# Tuning an antibody Fv against a DUF4359 protein

A tryptophan on a short helical stretch marks this site on a DUF4359 domain-containing protein from Nostocales, with hydrophobic and charged neighbours close by. All structures and outcomes here are computed predictions, not measurements.

Target sequence: MFRISKQQTFSVIRFLLIDQVGKKMRIIHGGTWLLLAIPLWLTTEVINPRIVQAYTARVDLLMDSLPEESYDTLLRRAEAAARATTQRSFDQDILVTEVSVIISAQNRGSTAPILSLEVSRPQWRISPDPQIWTTYFKTARDLLLFGQ

Starting Fv: VH: DVQLQESGPSLVKPSQTLSLTCSVTGDSSDGIRVSWIRKFPGNRLEYMGYVSYDGSTSYNPSLKSRISITRDTSKNQYYLDLNSVTTEDTATYYCANNLFEYWGQGTLVTVSA VL: DIVLTQSPATLSVTPGNSVSLSCRASQSIVDVLHWYQQKSHESPRLLIKFASTLMSGIPSRFSGSGSGTDFTLSINSVETEDFGMYFCQQLVDSRYTFGGGTKLEIK

Predicted complex (target, then binder):
Amino acid sequence: MFRISKQQTFSVIRFLLIDQVGKKMRIIHGGTWLLLAIPLWLTTEVINPRIVQAYTARVDLLMDSLPEESYDTLLRRAEAAARATTQRSFDQDILVTEVSVIISAQNRGSTAPILSLEVSRPQWRISPDPQIWTTYFKTARDLLLFGQ
Amino acid sequence: DVQLQESGPSLVKPSQTLSLTCSVTGDSSDGIRVSWIRKFPGNRLEYMGYVSYDGSTSYNPSLKSRISITRDTSKNQYYLDLNSVTTEDTATYYCANNLFEYWGQGTLVTVSA
Amino acid sequence: DIVLTQSPATLSVTPGNSVSLSCRASQSIVDVLHWYQQKSHESPRLLIKFASTLMSGIPSRFSGSGSGTDFTLSINSVETEDFGMYFCQQLVDSRYTFGGGTKLEIK
């Protein structure tokens, strides 16, 4: 195509056009469609790149406090739940490369997040200490009315 | 935020037990685990161990026969006991919270006759 | 045991220049490594967690990179307040081993 003048830029297009010319003299319409198809394909890749097969599993859990349970005991139960959920998420789907668990608690009519666990599969395998992957919400004790 | 402060004797005789206290104030959600770390003369840091919220412990294997870390949840205090000390245990002792974001100011302990 | 080797042991720099500090692990620790600064008569200060995550309140001239066995702490345009000791730490096993440290001093 004469408007596709640069040899380096259109090597693939030139090769395809030459191949079509060798077989059929109708490539003028085929060349036009290839030029339209290439921009559309490139637009799709730029605007909506294909999702890589690996993904983050995101899990939100809500736990009720037990009668007269201390905040520290609630956190221990939440850590156990987050650890189990993390292991299950990795075990159920080999495409999960990262897990994000957020645990919220409910106490005395109040609800607030208490911890999150975020970890990659390589991190989880190499470090057996789940607490290093856990972030605690600093205001949760007060928001949930513990120690009042 | 969490504040930690070490306290205890600055001088201990060889063969005795070194006993230190870490007092924790502030948001207790950051203090679920308290660790002890020491810095020797010559700027070498050594992780000693931790005690978790349920009293469970993990110790550096090099210290396991001599170390005990405990807690009193009612006082929000954490204790380090190191048995049978020698002059090689002379160091500045620190306590720190989970993931080592907050540290105490440190306390120098000299082991000398 | 996991050994962390920091190099150089001492690094002399003129304020305003940039530096890089090395920490090498004897086996893969993925990215489970912290960086600390300790100035004279102060407690260690956590700068970077998990190789590359800058802690809140730490100046943006600090950055961390690396994974596996080779890790780098970079300081762009060193300021006079940056002089002191720098340590790396692995958090893979219960030894939580520290490196031997790099002293950053004025040239």

H: and L: mark the binder's heavy and light chains, each numbered sequentially; unprefixed residues belong to the target. Each trial modifies the current lead, initially the starting Fv.

## Trial 1: H:D54Q

H:Asp54, in CDR-H2, grazes Arg76. With glutamine there, predicted association is disfavored relative to the current lead. H:Gln54 packs against Arg76, and L:Phe50 gains contact with Ile132, but this may not repay the loss of a negative charge beside arginine.

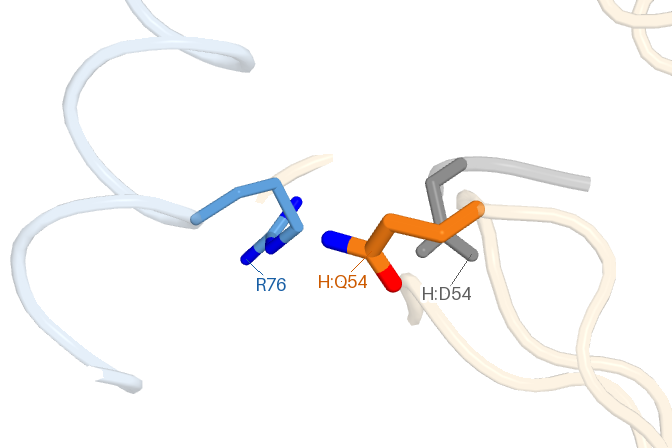
H:D54Q beside Arg76, with the old side chain gray, the new one orange and the target blue. Dashes in these pictures mark polar contacts in a single prediction; some don't hold up in repeat predictions, and the text doesn't count them.

## Trial 2: L:V32I + L:L91S

L:Val32 (CDR-L1) rests against Trp133, and L:Leu91 (CDR-L3) makes a backbone hydrogen bond to Ser127. Compared with the current lead, the variant shows a loss of predicted affinity. It has no reliable placement, so crowding at Trp133 and weakened loop support are only possibilities.

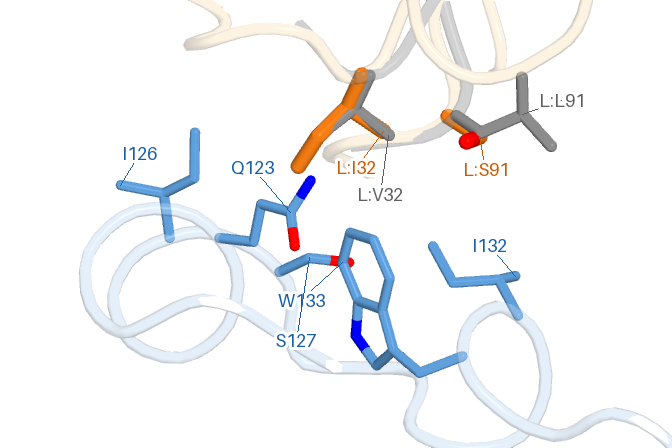
L:V32I + L:L91S with Gln123, Ile126, Ser127, Ile132 and Trp133.

## Trial 3: H:R33N + L:F50W

H:Arg33 (CDR-H1) forms a salt bridge with Asp129, and both hydrogen-bonds to and lies against Gln131. L:Phe50 (CDR-L2) contacts Trp133. The predicted binding outlook is strongly negative, and the pose is uncertain. Asparagine lacks arginine's charge and reach, while tryptophan adds bulk; either could be responsible.

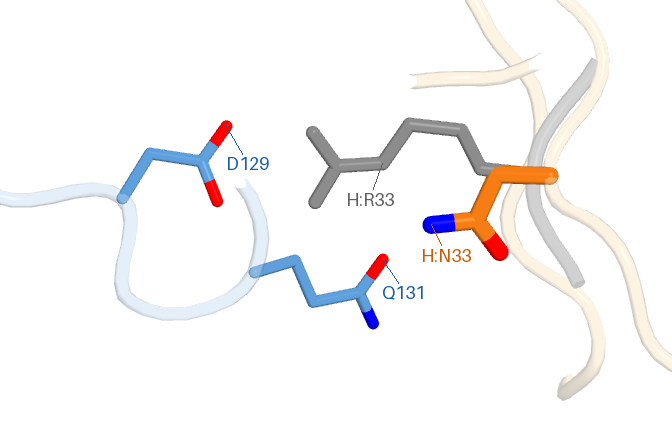
H:R33N near Asp129 and Gln131, overlaid on the current lead's pose.

## Trial 4: H:Y53E + L:F50Y

H:Tyr53 (CDR-H2) lies against Arg76 and Glu79, hydrogen-bonding to the latter, while L:Phe50 meets Trp133. This variant is expected to bind far more weakly than the current lead. No dependable complex emerges. Glutamate may be repelled by Asp72 and Glu79, though the hydroxyl added at L:50 could also matter.

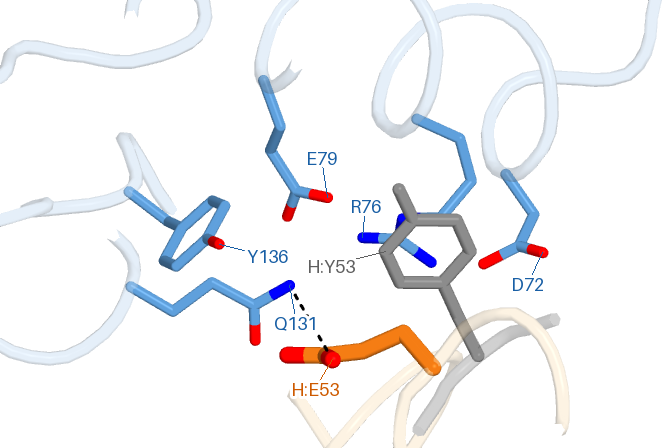
H:Y53E with Asp72, Arg76, Glu79, Gln131 and Tyr136.

## Trial 5: H:S28I + L:V30S

H:Ser28 (CDR-H1) has no steady target contact; L:Val30 (CDR-L1) sits against Pro122 and Ile126. Modelled association is heavily disfavored relative to the current lead, and the binding geometry is unresolved. Serine would cover that hydrophobic patch poorly, but this pair cannot separate the replacements.

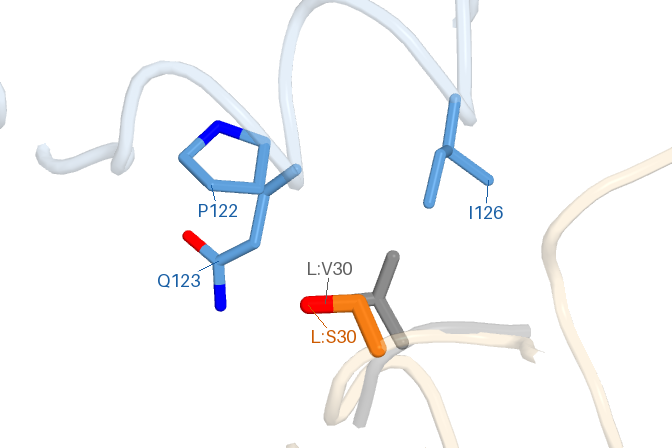
L:V30S with Pro122, Gln123 and Ile126.

## Trial 6: H:L99W + L:V30D

H:Leu99 (CDR-H3) touches Ile132, and L:Val30 covers Pro122 and Ile126. Against the current lead, the variant shows a large loss of predicted affinity. Its placement is again uncertain. Burying aspartate against nonpolar residues is probably costly, and tryptophan may be too large beside Ile132.

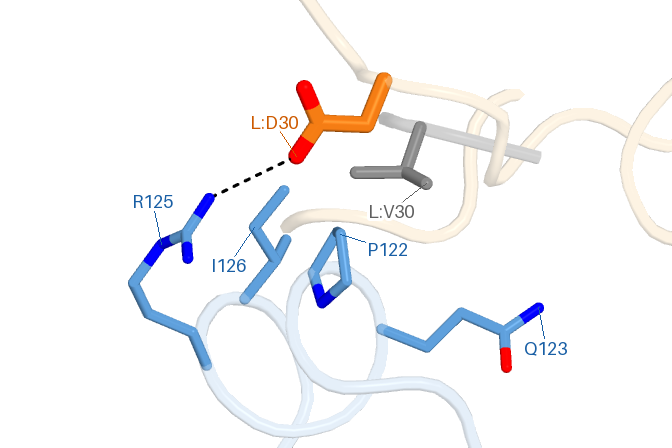
L:V30D with Pro122, Gln123, Arg125 and Ile126.

## Trial 7: H:Y53K

Here H:Tyr53, which contacts Arg76 and Glu79, is replaced alone. The predicted binding outlook is about neutral, and the current lead stays. H:Lys53 forms a salt bridge with Asp72, and L:Phe50 picks up Ile132, plausibly offsetting the ring's lost contacts.

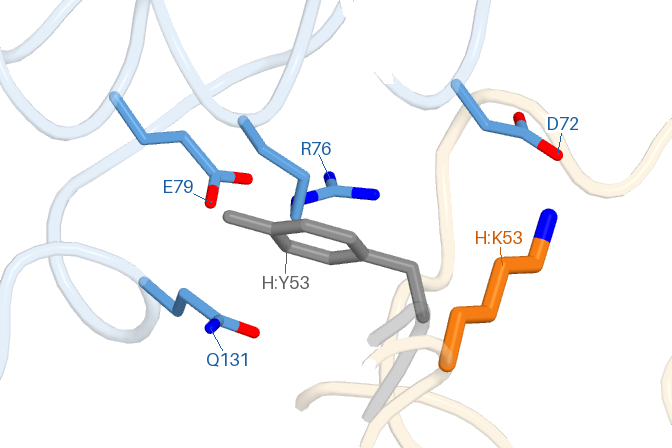
H:Y53K with Asp72, Arg76, Glu79 and Gln131.

## Trial 8: H:R33H + L:D31N

H:Arg33 engages Asp129 and Gln131; L:Asp31 (CDR-L1) touches and hydrogen-bonds to Gln123. The variant is expected to bind much more weakly than the current lead, and its pose is unreliable. Short, mostly uncharged histidine probably cannot preserve the salt bridge, although neutralizing L:Asp31 may contribute.

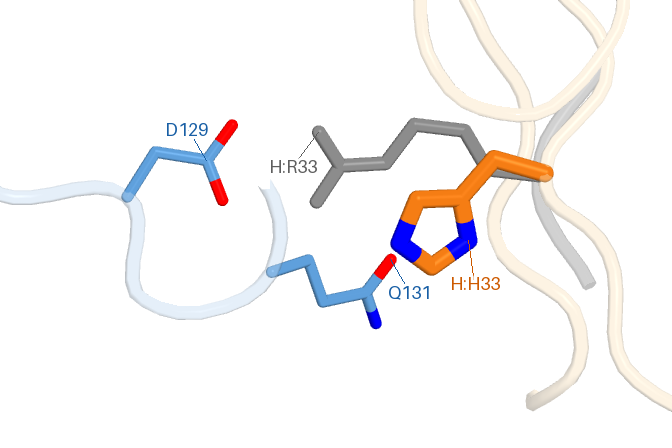
H:R33H near Asp129 and Gln131, overlaid on the current lead's pose.

## Trial 9: H:I32F + L:S52T

H:Ile32 (CDR-H1) packs against Tyr136, while L:Ser52 (CDR-L2) has no lasting target contact. Predicted association is favored, and this variant becomes the current lead. Neither new side chain steadily touches the target. H:Asp30 gains a salt bridge with Arg141, while H:Tyr102 loses its hydrogen bond to Lys138. A loop adjustment may be involved, but neither replacement can be credited alone.

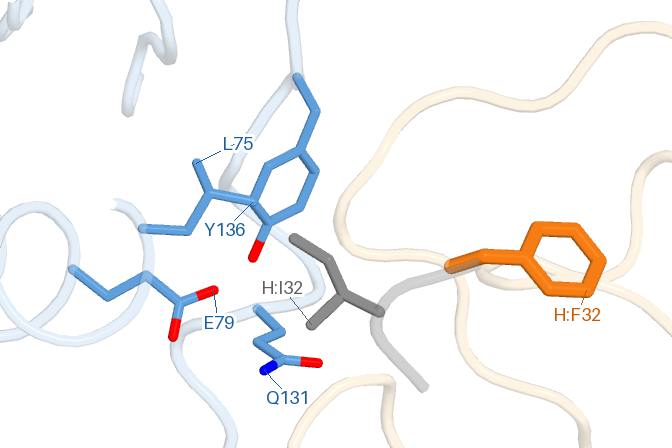
H:I32F with Leu75, Glu79, Gln131 and Tyr136.

## Trial 10: H:G31V + H:F32I

H:Gly31 (CDR-H1) brushes Leu75 and Tyr136, and H:Phe32 has no persistent contact. The variant shows a gain in predicted affinity and becomes the current lead, retaining L:S52T. The restored H:Ile32 meets Tyr136 again, H:Val31 makes no steady contact, and the Arg141 salt bridge disappears. Valine may restrict a loop that glycine left flexible, though the reversion could also help.

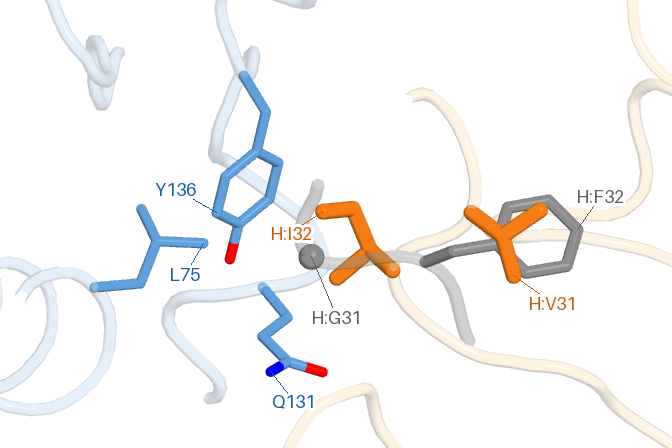
H:G31V + H:F32I with Leu75, Gln131 and Tyr136.

## Trial 11: H:V34S

H:Val34 (CDR-H1) makes no regular contact with the target. The predicted binding outlook is strongly negative. Serine makes none either, and L:Leu91 regains its backbone hydrogen bond to Ser127, so contacts do not explain the drop. Valine may support the loop from within, positioning neighbouring H:Arg33.

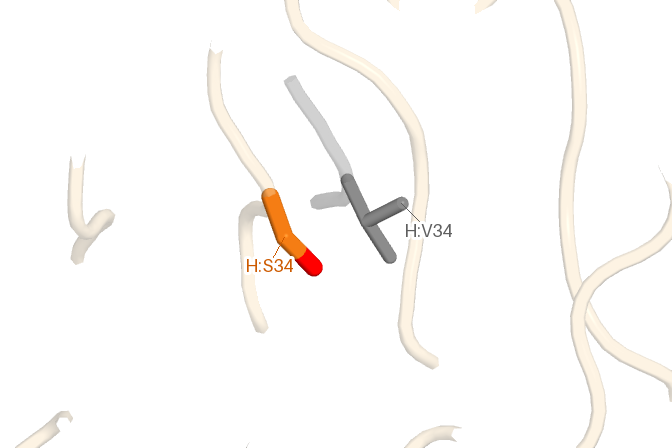
H:V34S, with no target residue close enough to draw.

## Trial 12: H:R33T + H:Y53L

H:Arg33 still holds Asp129 and Gln131. H:Tyr53 now lies against Asp72, Leu75 and Glu79, hydrogen-bonding to Glu79 and the Arg76 backbone. The variant is expected to bind far more weakly than the current lead. H:Thr33 only skims Gln131, and H:Leu53 keeps just the Asp72 contact. The lost salt bridge and hydrogen bonds likely outweigh the return of the L:Leu91 bond to Ser127.

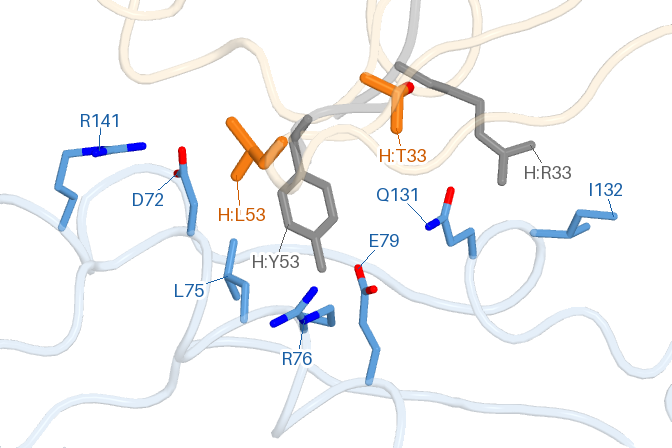
H:R33T + H:Y53L with Asp72, Leu75, Arg76, Glu79, Gln131, Ile132 and Arg141.

## Trial 13: H:Y53K + H:S56D

H:Tyr53 spans the helix from Asp72 to Glu79, while H:Ser56 (CDR-H2) has no stable target contact. Computed association is strongly disfavored relative to the current lead. Lysine again pairs with Asp72, H:Asp56 finds no steady partner, and H:Ser52 loses a hydrogen bond to Gln131. Since H:Y53K was neutral earlier, aspartate may be at fault, or tyrosine's now broader contacts may cost more to give up.

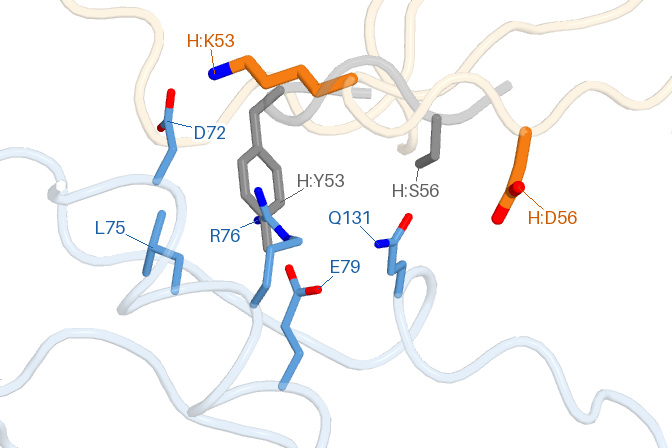
H:Y53K + H:S56D with Asp72, Leu75, Arg76, Glu79 and Gln131.

## Trial 14: H:S28I

H:Ser28, which lacks steady target contacts, is now replaced alone. The variant shows a gain in predicted affinity and becomes the current lead. Isoleucine makes no steady contact either, but H:Tyr53 adds a hydrogen bond to the Leu75 backbone and L:Leu91 bonds to Ser127, suggesting an indirect effect. This also points to L:V30S as the liability in trial 5, though the background differs.

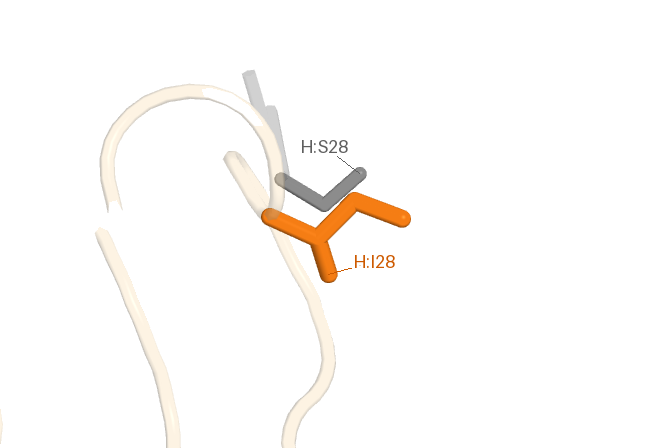
H:S28I, with no target residue near enough to show.

## The resulting design

The best design carries H:S28I + H:G31V + L:S52T. It is predicted to bind far better than the start, with a confidently modelled interface.

Final Fv: VH: DVQLQESGPSLVKPSQTLSLTCSVTGDISDVIRVSWIRKFPGNRLEYMGYVSYDGSTSYNPSLKSRISITRDTSKNQYYLDLNSVTTEDTATYYCANNLFEYWGQGTLVTVSA VL: DIVLTQSPATLSVTPGNSVSLSCRASQSIVDVLHWYQQKSHESPRLLIKFATTLMSGIPSRFSGSGSGTDFTLSINSVETEDFGMYFCQQLVDSRYTFGGGTKLEIK

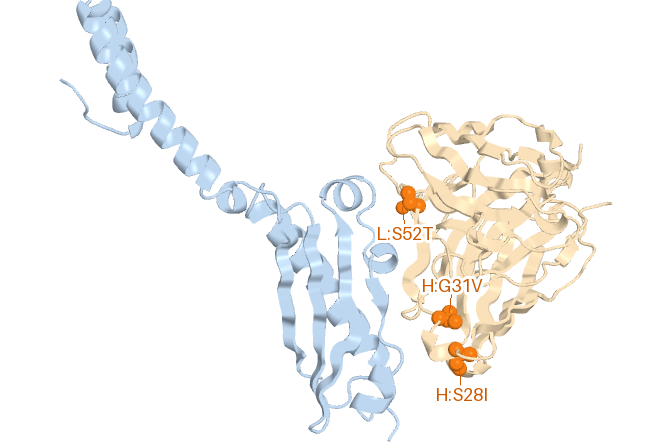
The whole final complex, target pale blue and binder pale orange, with side chains differing from the start as orange spheres.

## What this target wants

The predictions favor a long, positive side chain at H:33 for Asp129 and Gln131, and an acid at H:54, which ends up in a salt bridge with Arg76. At H:53 they favor tyrosine, whose ring and hydroxyl engage the helix from Asp72 to Glu79; lysine matches it only in the starting background.

Nonpolar side chains carry much of the rest: L:Val30 on Pro122 and Ile126, L:Val92 on Ile126, L:Val32 and L:Phe50 on Trp133, H:Leu99 on Ile132, and H:Ile32 on Tyr136. L:Asp31 and H:Ser52 add hydrogen bonds to Gln123 and Gln131.

The predictions disfavor serine at H:34 and glutamine at H:54. Shorter residues at H:33, polar ones at L:30, glutamate at H:53 and added bulk against Trp133 or Ile132 also look best avoided, though that evidence comes from paired replacements. The retained changes all lack steady target contacts, so the predictions favor keeping the contact residues and tuning the loops around them.